Learning What an Antibody Fv Needs to Bind a SIS Domain-Containing Protein

The target is a SIS domain-containing protein from Candidatus Coproplasma, and the binder is an antibody Fv whose heavy and light variable chains are called HC and LC here, each numbered sequentially from its first residue.

Target sequence: MENKSKAESYIGFCLRARKITLGTGAVDCLKRGVCLIIVCSTGSQNCFSLAQKFARRHSCPLMVCHCGLGRAVNKPGCKIAAVTDFQLAKAIVGAADENFELYAGGIN

Starting design: VH: QVQLVQSGAEVKKPGASVKVSCKASGYDFGDSPISWVRQAPGQGIEWMGWIFAETGKANYAQKVQGRVTMTTDRSTSTAYMDLRSLRSDDTAVYYCARGGRVTKSDDEPRPNMLVWGQGTTVTVSS VL: DVVMTQSPLSLPVTLGQPASISCRSSQSVVYGDEYNFLNWFQQRPGQSPRRLIYKASNRDSGVPDRFSGSGSGTDFTLKISRVEAEDVGFYYCMQSLQHPKTFGGGTKVEIK

Co-folded model of the target and the binder:
Amino acid sequence: MENKSKAESYIGFCLRARKITLGTGAVDCLKRGVCLIIVCSTGSQNCFSLAQKFARRHSCPLMVCHCGLGRAVNKPGCKIAAVTDFQLAKAIVGAADENFELYAGGIN
Amino acid sequence: QVQLVQSGAEVKKPGASVKVSCKASGYDFGDSPISWVRQAPGQGIEWMGWIFAETGKANYAQKVQGRVTMTTDRSTSTAYMDLRSLRSDDTAVYYCARGGRVTKSDDEPRPNMLVWGQGTTVTVSS
Amino acid sequence: DVVMTQSPLSLPVTLGQPASISCRSSQSVVYGDEYNFLNWFQQRPGQSPRRLIYKASNRDSGVPDRFSGSGSGTDFTLKISRVEAEDVGFYYCMQSLQHPKTFGGGTKVEIK
């Protein structure tokens, strides 16, 4: 039976509320309001380095999704996402598990 | 049940290399990262890095960057940690560890180093 | 790196009595003023570490309820309400908020 994580459920709320930005290019364009970066474990080393750069730029947490980020956000091939709502980002970080592992909690 | 079984003890000379294996069973090898840590005699535990079995991508703690390589073999469900240019202060017990479920009945997987291997003693001496 | 400092380094206790171990971090390990990414591990003699507590106060499955964790921010405590013979060993805190993950130096619990 399906064992959907709490983190995946909160990501669903982000999608419905339009509080998540998908893809490296779109995330790179964000200037403020980024509260969490999520990177897929299937991404390239360059992708992971960019995710770290984005998280440092916005002083926000970085999480690694091991269960296929594209599936979690319903966009095949998505390797990076940015959550742009603090309360939803906080809920996702608080729900960290084996599928959504906290890599770094931010600079602040 | 999830288990991590490591290779046996090693005795090495300074300048040599060691490769420690960690065979996983009980869950899909690719579903969670493998962390590597070490514990020197009479000292605390040092986290060395982690590797994602599905992609083979590893990320290392800065202090070990350049001397360590972590790899996986998905066909044997085995992770490897290769430490080069050994020094006497590399003498330690090396552990692999992963998150995940402990039993089939667990409702939630748990993050980080929940399940540990038994440890591999590496002794570096002249 | 976040430095984790434990005290005491050695804790002799009488069977059946409480034990308390302190862990302090060099910087906050709380996220969102709510989630404390602080873990406690037990290492019995001759064994690998076993996680007892995650997120400061949550016991892992199979951990006896005589173990409890508390604290927030930079100051954390592991308590054993009544020490049993099987509780002898080393106890380590670990923060998992900041990269790299870092452990405390350990506290040896022994029966006096």

Every structure and every binding outcome below is computed, not measured, and any of them could be mistaken.

The first mutant carries two substitutions, HC Arg110 to Asn in CDR-H3 and LC Tyr31 to Leu in CDR-L1. It ranks far worse than the starting design, which remains the best design so far. In the starting design, LC Tyr31 packs against target Pro61, Lys90 and Val93, while HC Arg110 makes only a weak contact with target Glu98. The mutant has no binding pose that the model trusts, so its new contacts cannot be read, and the pair alone does not show which substitution does the harm.

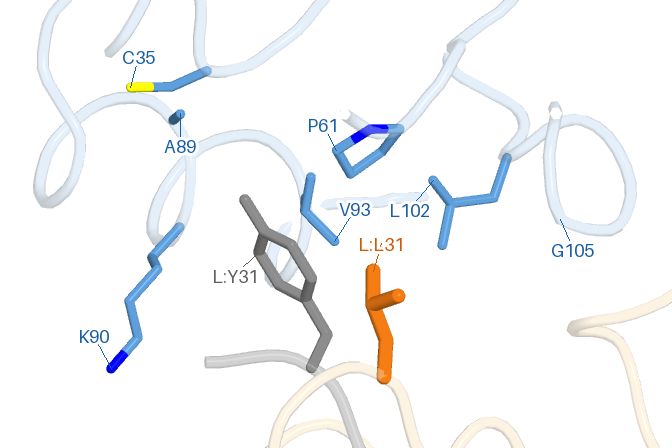
LC Tyr31 to Leu near target Pro61, Lys90 and Val93, with the old side chain in gray, the new one in orange and the target's residues in blue. Each close-up shows one of several predicted models, with close polar atoms joined by dashes; a bond that most other predictions lack is treated as absent in the text.

The next mutant makes only one of those changes, LC Tyr31 to Leu. It too is predicted to impair binding severely, and it is not kept. This isolates the light-chain substitution: losing Tyr31 is enough for a large predicted drop, whatever HC Arg110 contributes. Leucine is greasy but smaller and has no aromatic ring, so it probably cannot replace the broad surface that tyrosine lays over Pro61, Lys90 and Val93. Again the pose is too uncertain to show what leucine does instead.

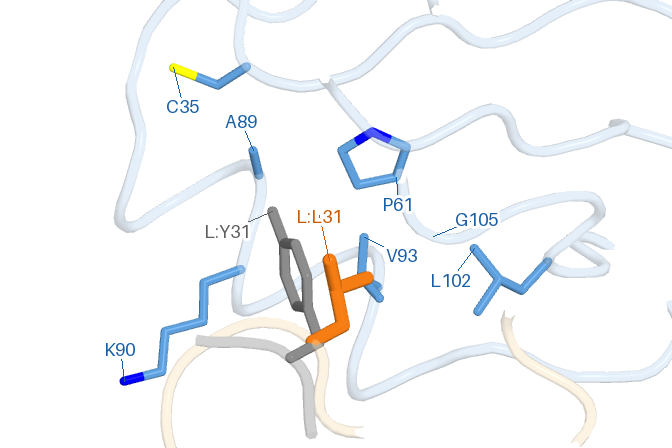
LC Tyr31 to Leu near target Pro61, Lys90 and Val93, with the mutant laid onto the earlier design's pose.

In CDR-L2, LC Lys55 is changed to His. The mutant underperforms the best design so far in silico, and the lysine stays. The side chain of Lys55 hydrogen-bonds to the backbone of target Gly94. Histidine can also form hydrogen bonds, but it is shorter, which may leave it unable to keep this one. That is only an inference, since the mutant's pose is not predicted with confidence.

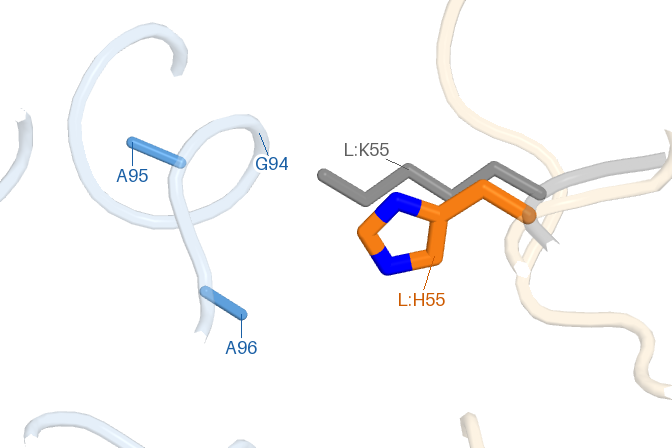
LC Lys55 to His near target Gly94, Ala95 and Ala96.

Two heavy-chain substitutions come together next: Ala58 to Thr in CDR-H2 and Gly100 to Ser in CDR-H3. This mutant outperforms the starting design in silico and becomes the best design so far. Ala58 has no steady target contact, whereas Thr58 forms a hydrogen bond to target Gln45 through its backbone, not its side chain. Ser100, like the glycine before it, touches target Glu98 only weakly. Nearby, HC Lys57 gains a hydrogen bond to the backbone of target Ser41 and packs on Gln45, and HC Asn59 gains a hydrogen bond to target Tyr103. HC Phe52 loses its packing on target His66, and LC Gln98 its hydrogen bond to the backbone of Gly106. Neither substitution can claim the gain for itself.

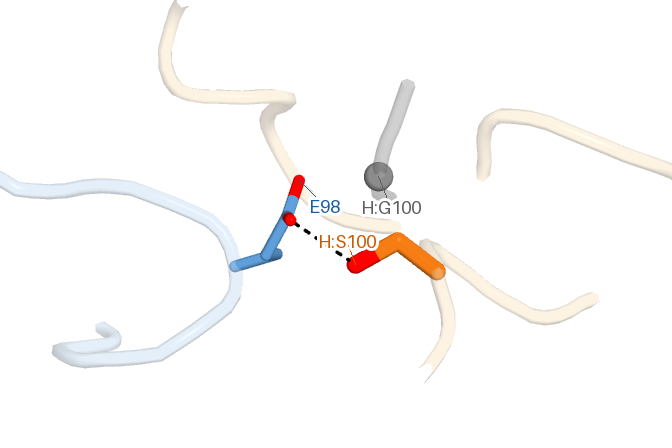
HC Gly100 to Ser near target Glu98.

LC Leu97, in CDR-L3, is now changed to Tyr. The substitution is predicted to boost binding, and it is carried forward. Leu97 packs on target Gly105 and shares a backbone-to-backbone hydrogen bond with it. Tyr97 keeps both, adds packing on target Leu102, and uses its side chain for another hydrogen bond to the backbone of Gly105. A larger, aromatic side chain with a polar end plausibly suits this spot. The gain comes even though the new heavy-chain contacts of Lys57 and Thr58 with Ser41 and Gln45 are lost in this model; HC Phe52 regains its packing on His66.

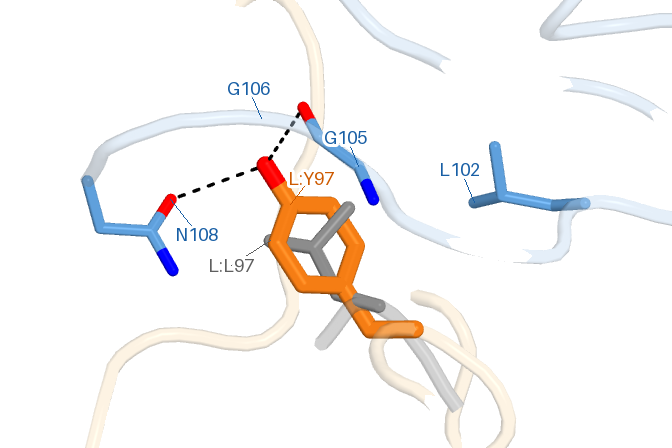
LC Leu97 to Tyr near target Leu102, Gly105, Gly106 and Asn108.

The following mutant pairs HC Thr55 to Ser in CDR-H2 with LC Phe37 to Ile in CDR-L1. It ranks far worse, and neither substitution is kept. Phe37 packs on target Val93, Ala96 and Leu102; Ile37 keeps only Leu102. On the heavy chain, Thr55 packs on target Thr42, while Ser55 instead hydrogen-bonds to the backbone of Ser41. The smaller, non-aromatic isoleucine may leave the greasy patch poorly filled, but because the substitutions arrive together, the blame cannot be assigned firmly.

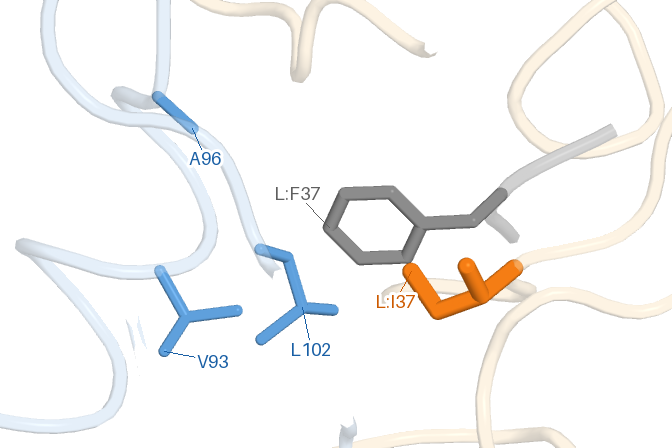
LC Phe37 to Ile near target Val93, Ala96 and Leu102.

In CDR-H3, HC Pro109 becomes Ile. The mutant is predicted to diminish binding, so the proline is retained. Pro109 packs on target Lys6, and Ile109 finds no steady partner on the target. HC Asn112 also loses its packing on target Glu98. Both side chains are nonpolar, so greasiness alone does not account for the result. Proline is the more rigid residue, and the loop may depend on that, though the contacts cannot prove it.

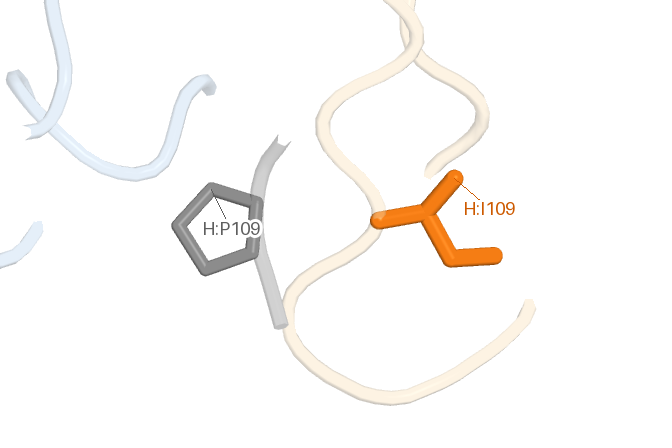
HC Pro109 to Ile, with the old binder laid onto the new pose and no target residue close enough to be drawn.

HC Thr58, in CDR-H2, is next replaced by Ile. Predicted binding is essentially unchanged, and the threonine stays. Both residues touch target Gln45 only weakly, so swapping a small polar side chain for a greasy one seems to matter little here. HC Lys57 gains packing on target Phe48, while HC Pro109 loses its contact with Lys6. That last loss, without a clear penalty, suggests that the Lys6 contact is not decisive by itself.

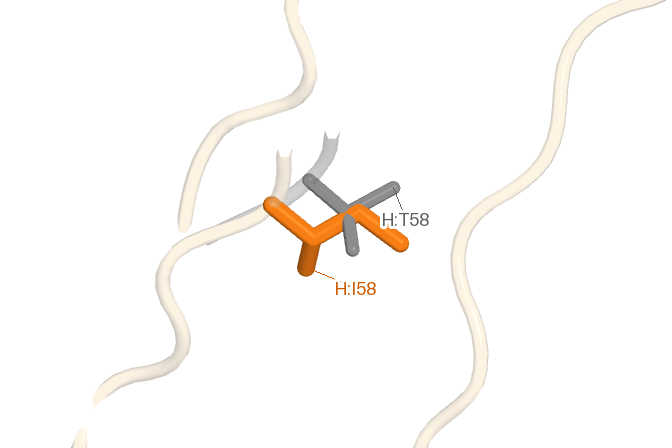
HC Thr58 to Ile, with no target residue close enough to be drawn.

LC Ser96, in CDR-L3, is changed to Asp. This mutant ranks better and becomes the best design so far. The contacts do not explain why: serine and aspartate alike make only a slight contact with target Leu102, and the one listed change elsewhere is a loss, again of HC Pro109 packing on Lys6. The substitution adds a negative charge, but no new salt bridge appears to account for the benefit.

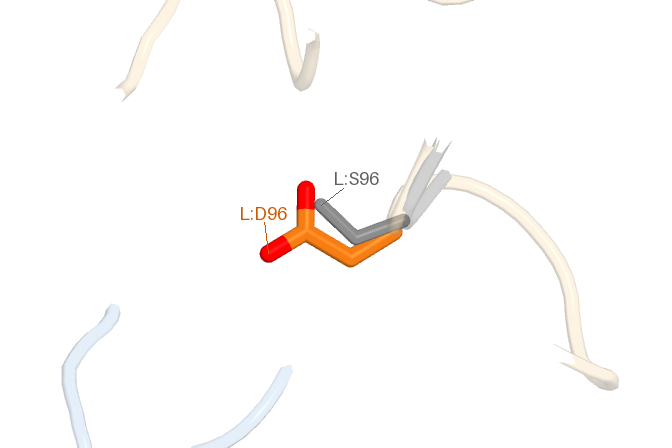
LC Ser96 to Asp, with no target residue close enough to be drawn.

At LC position 97, Tyr is then changed to Phe, which removes a single hydroxyl group. The mutant performs about the same as the best design so far, which is left as it is. Phe97 still packs on target Leu102 and Gly105 and keeps the backbone-to-backbone hydrogen bond with Gly105. It gives up the side-chain hydrogen bond to the backbone of Gly105 but adds packing on Ile107. The aromatic ring therefore seems to matter more here than the hydroxyl.

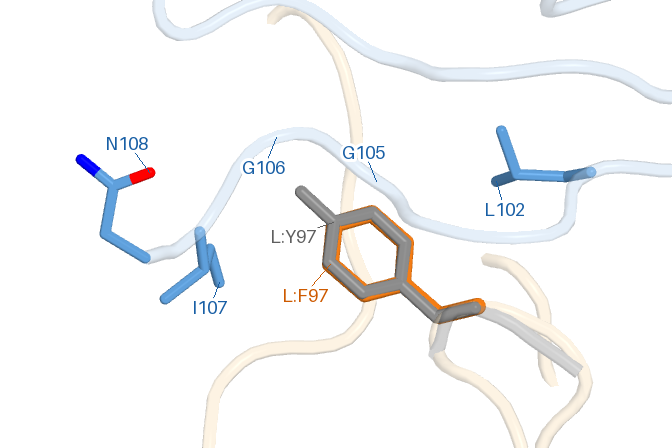
LC Tyr97 to Phe near target Leu102, Gly105, Gly106, Ile107 and Asn108.

Two CDR-H2 substitutions follow, HC Phe52 to Asn and HC Lys57 to Met. Together they are predicted to improve binding, and both are carried forward. Phe52 packs on target His66; Asn52 instead hydrogen-bonds to Ser41 and to the backbone of His66. Lys57 makes only weak contacts around Ser41 to Gln45, whereas Met57 packs on Ser41, Gln45 and Phe48. HC Trp50 also gains packing on target Val64. A compact polar residue at 52 and a flexible greasy one at 57 appear to fit this surface, though their separate shares are unknown.

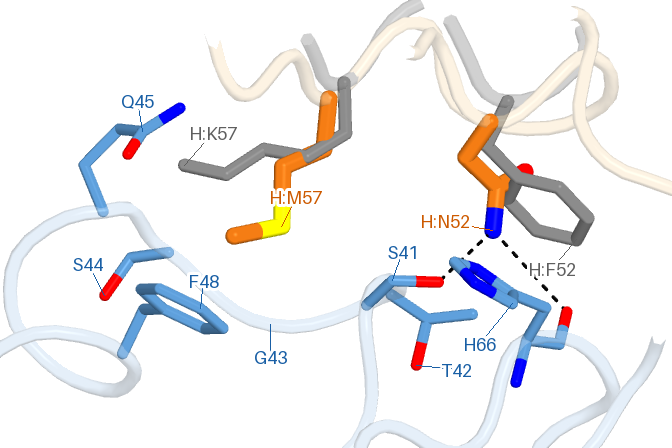
HC Phe52 to Asn and HC Lys57 to Met near target Ser41, Gln45, Phe48 and His66.

LC Phe37 in CDR-L1 is now changed to Tyr. The mutant ranks worse, and the phenylalanine remains. Tyr37 gains a hydrogen bond to the backbone of target Val93 and still packs on Val93 and Leu102, but it loses Ala96. HC Arg110 also loses its packing on target Glu98. Adding a polar hydroxyl to a greasy contact area is probably unfavorable here, even with a new hydrogen bond in return.

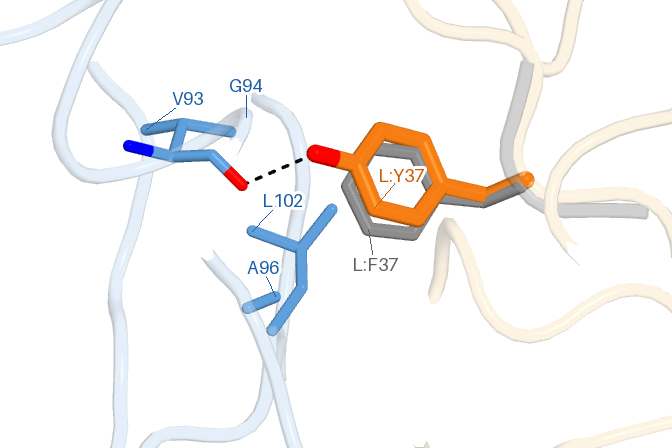
LC Phe37 to Tyr near target Val93, Gly94, Ala96 and Leu102.

The next mutant combines HC Met57 to Trp with LC Tyr97 to Ser. It is predicted to impair binding by a large margin, and the best design so far is unchanged. Trp57 keeps none of methionine's packing on target Ser41, Gln45 and Phe48. Ser97 retains only a weak contact with Gly105, losing the packing and hydrogen bonds of Tyr97. HC Trp50 and Asn52 lose contacts with Ser41 and the backbone of His66 as well. Tryptophan may be too bulky and serine too small, but the pair does not separate their effects.

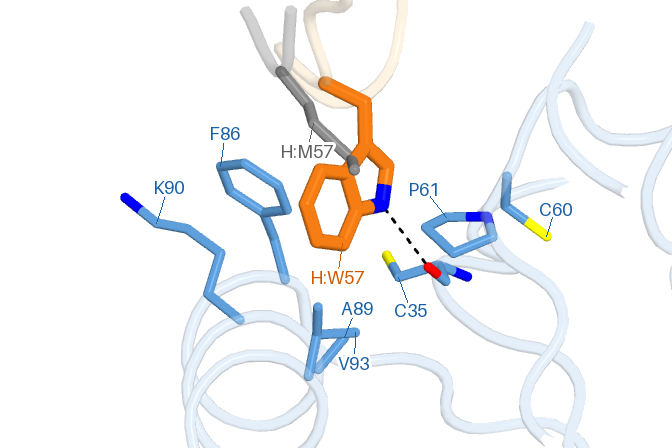
HC Met57 to Trp, with the old binder laid onto the new pose, near target Cys35, Pro61, Phe86, Lys90 and Val93.

HC Lys104, in CDR-H3, is changed to Val. The outcome is about even, and the substitution is not adopted. Lys104 has no steady target contact, and Val104 only grazes target Asn3. Exchanging a charged side chain for a small greasy one has little predicted effect, plausibly because this position does little at the interface.

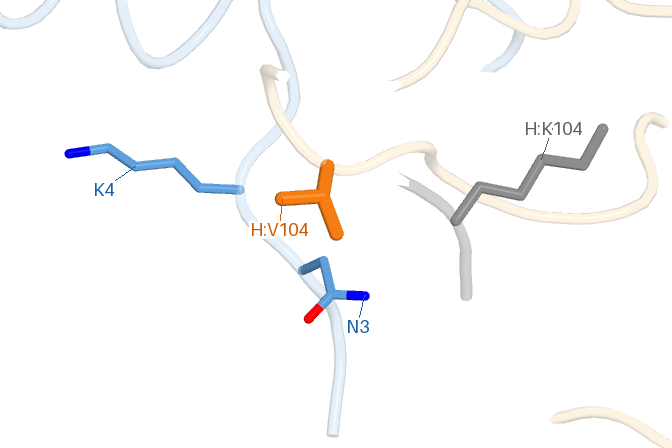
HC Lys104 to Val near target Asn3 and Lys4, with the old binder laid onto the new pose.

In CDR-H1, HC Pro33 is changed to Met. The mutant underperforms the best design so far, and the proline is kept. Both residues pack on target His66, so the direct contact survives. What disappears is the hydrogen bond from HC Asn52 to the backbone of His66. The longer methionine may crowd this neighborhood, although that is an inference.

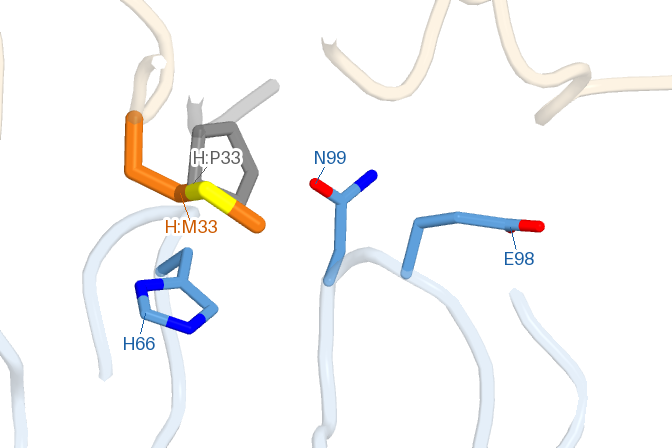
HC Pro33 to Met near target His66, Glu98 and Asn99.

HC Asn52 to Phe in CDR-H2 is now tried alongside HC Gly99 to Pro in CDR-H3. The pair is predicted to weaken binding, and it is set aside. Phe52 packs on target Ser41 and His66 but lacks both hydrogen bonds of Asn52. Pro99 packs on target Glu98, which Gly99 touches only lightly. Meanwhile, HC Trp50 loses packing on Ser41 and His66, and HC Arg110 loses Glu98. Trading polar contacts for a bulky ring may be costly, but the proline could share the blame.

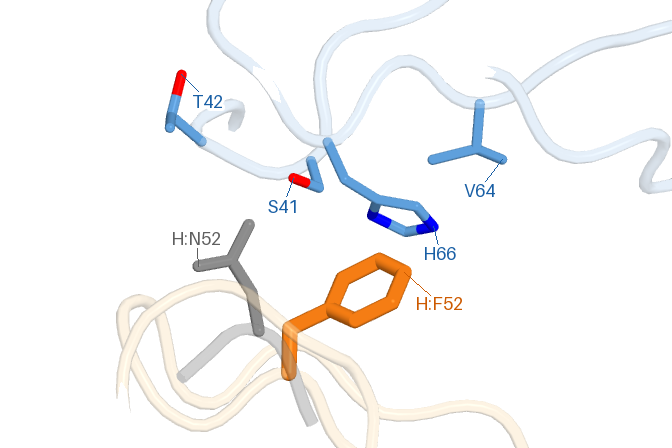
HC Asn52 to Phe near target Ser41, Thr42, Val64 and His66.

Two CDR-H3 substitutions are paired next, HC Arg101 to Glu and HC Asn112 to Trp. This mutant ranks worse, and neither change is kept. Arg101 has weak contacts with target Glu2 and Glu98; Glu101 has no steady ones. Asn112 packs on target Glu98 and hydrogen-bonds to target Glu101, and Trp112 does neither. Placing a negative charge near acidic target residues is likely unfavorable, as is losing a polar partner for Glu101, but the two effects remain entangled.

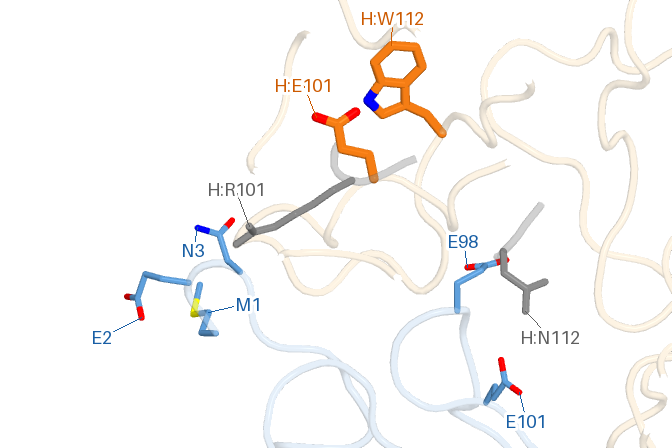
HC Arg101 to Glu and HC Asn112 to Trp near target Glu2, Glu98 and Glu101.

The overall best is therefore the mutant that added HC Asn52 and Met57. It also carries HC Thr58 and Ser100 and LC Asp96 and Tyr97, and it is predicted to bind far better than the starting design.

Final design: VH: QVQLVQSGAEVKKPGASVKVSCKASGYDFGDSPISWVRQAPGQGIEWMGWINAETGMTNYAQKVQGRVTMTTDRSTSTAYMDLRSLRSDDTAVYYCARGSRVTKSDDEPRPNMLVWGQGTTVTVSS VL: DVVMTQSPLSLPVTLGQPASISCRSSQSVVYGDEYNFLNWFQQRPGQSPRRLIYKASNRDSGVPDRFSGSGSGTDFTLKISRVEAEDVGFYYCMQDYQHPKTFGGGTKVEIK

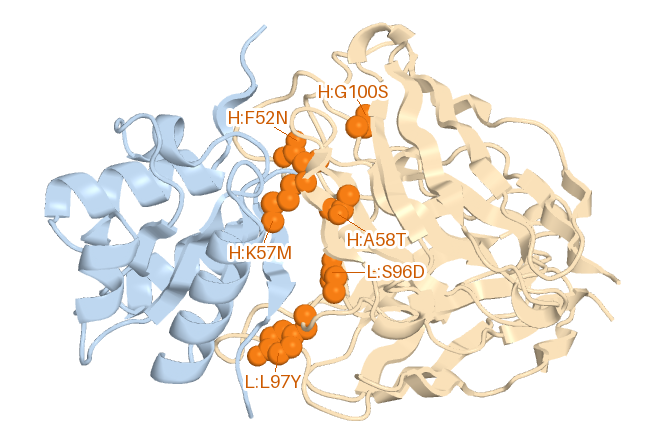
The whole final complex, with the target in pale blue, the binder in pale orange and the side chains that differ from the start as orange spheres.

The predictions favor a binder that presents aromatic side chains from the light chain to this target. LC Tyr31 should stay, since leucine alone costs a great deal. LC Phe37 is best left greasy and aromatic: tyrosine is worse, and isoleucine appears in a much worse pair. At LC 97, tyrosine improves on leucine and phenylalanine does equally well, while serine is suspect from a combined mutant. LC Lys55 is preferred over histidine, in keeping with its hydrogen bond to the target backbone.

On the heavy chain, the models favor proline at 33 and 109 over the longer or more flexible residues tried. Asparagine at 52 and methionine at 57 look like the best choices near Ser41 and His66, though both were tested only in pairs. Near the acidic residues Glu98 and Glu101, polar Asn112 seems worth keeping, and added negative charge is best avoided, again with the doubt of a paired test. HC 58 tolerates threonine or isoleucine, and HC 104 lysine or valine, so neither looks like a place to seek large gains. The benefit of LC Asp96 is predicted but unexplained, a reminder that contacts alone do not tell the whole story.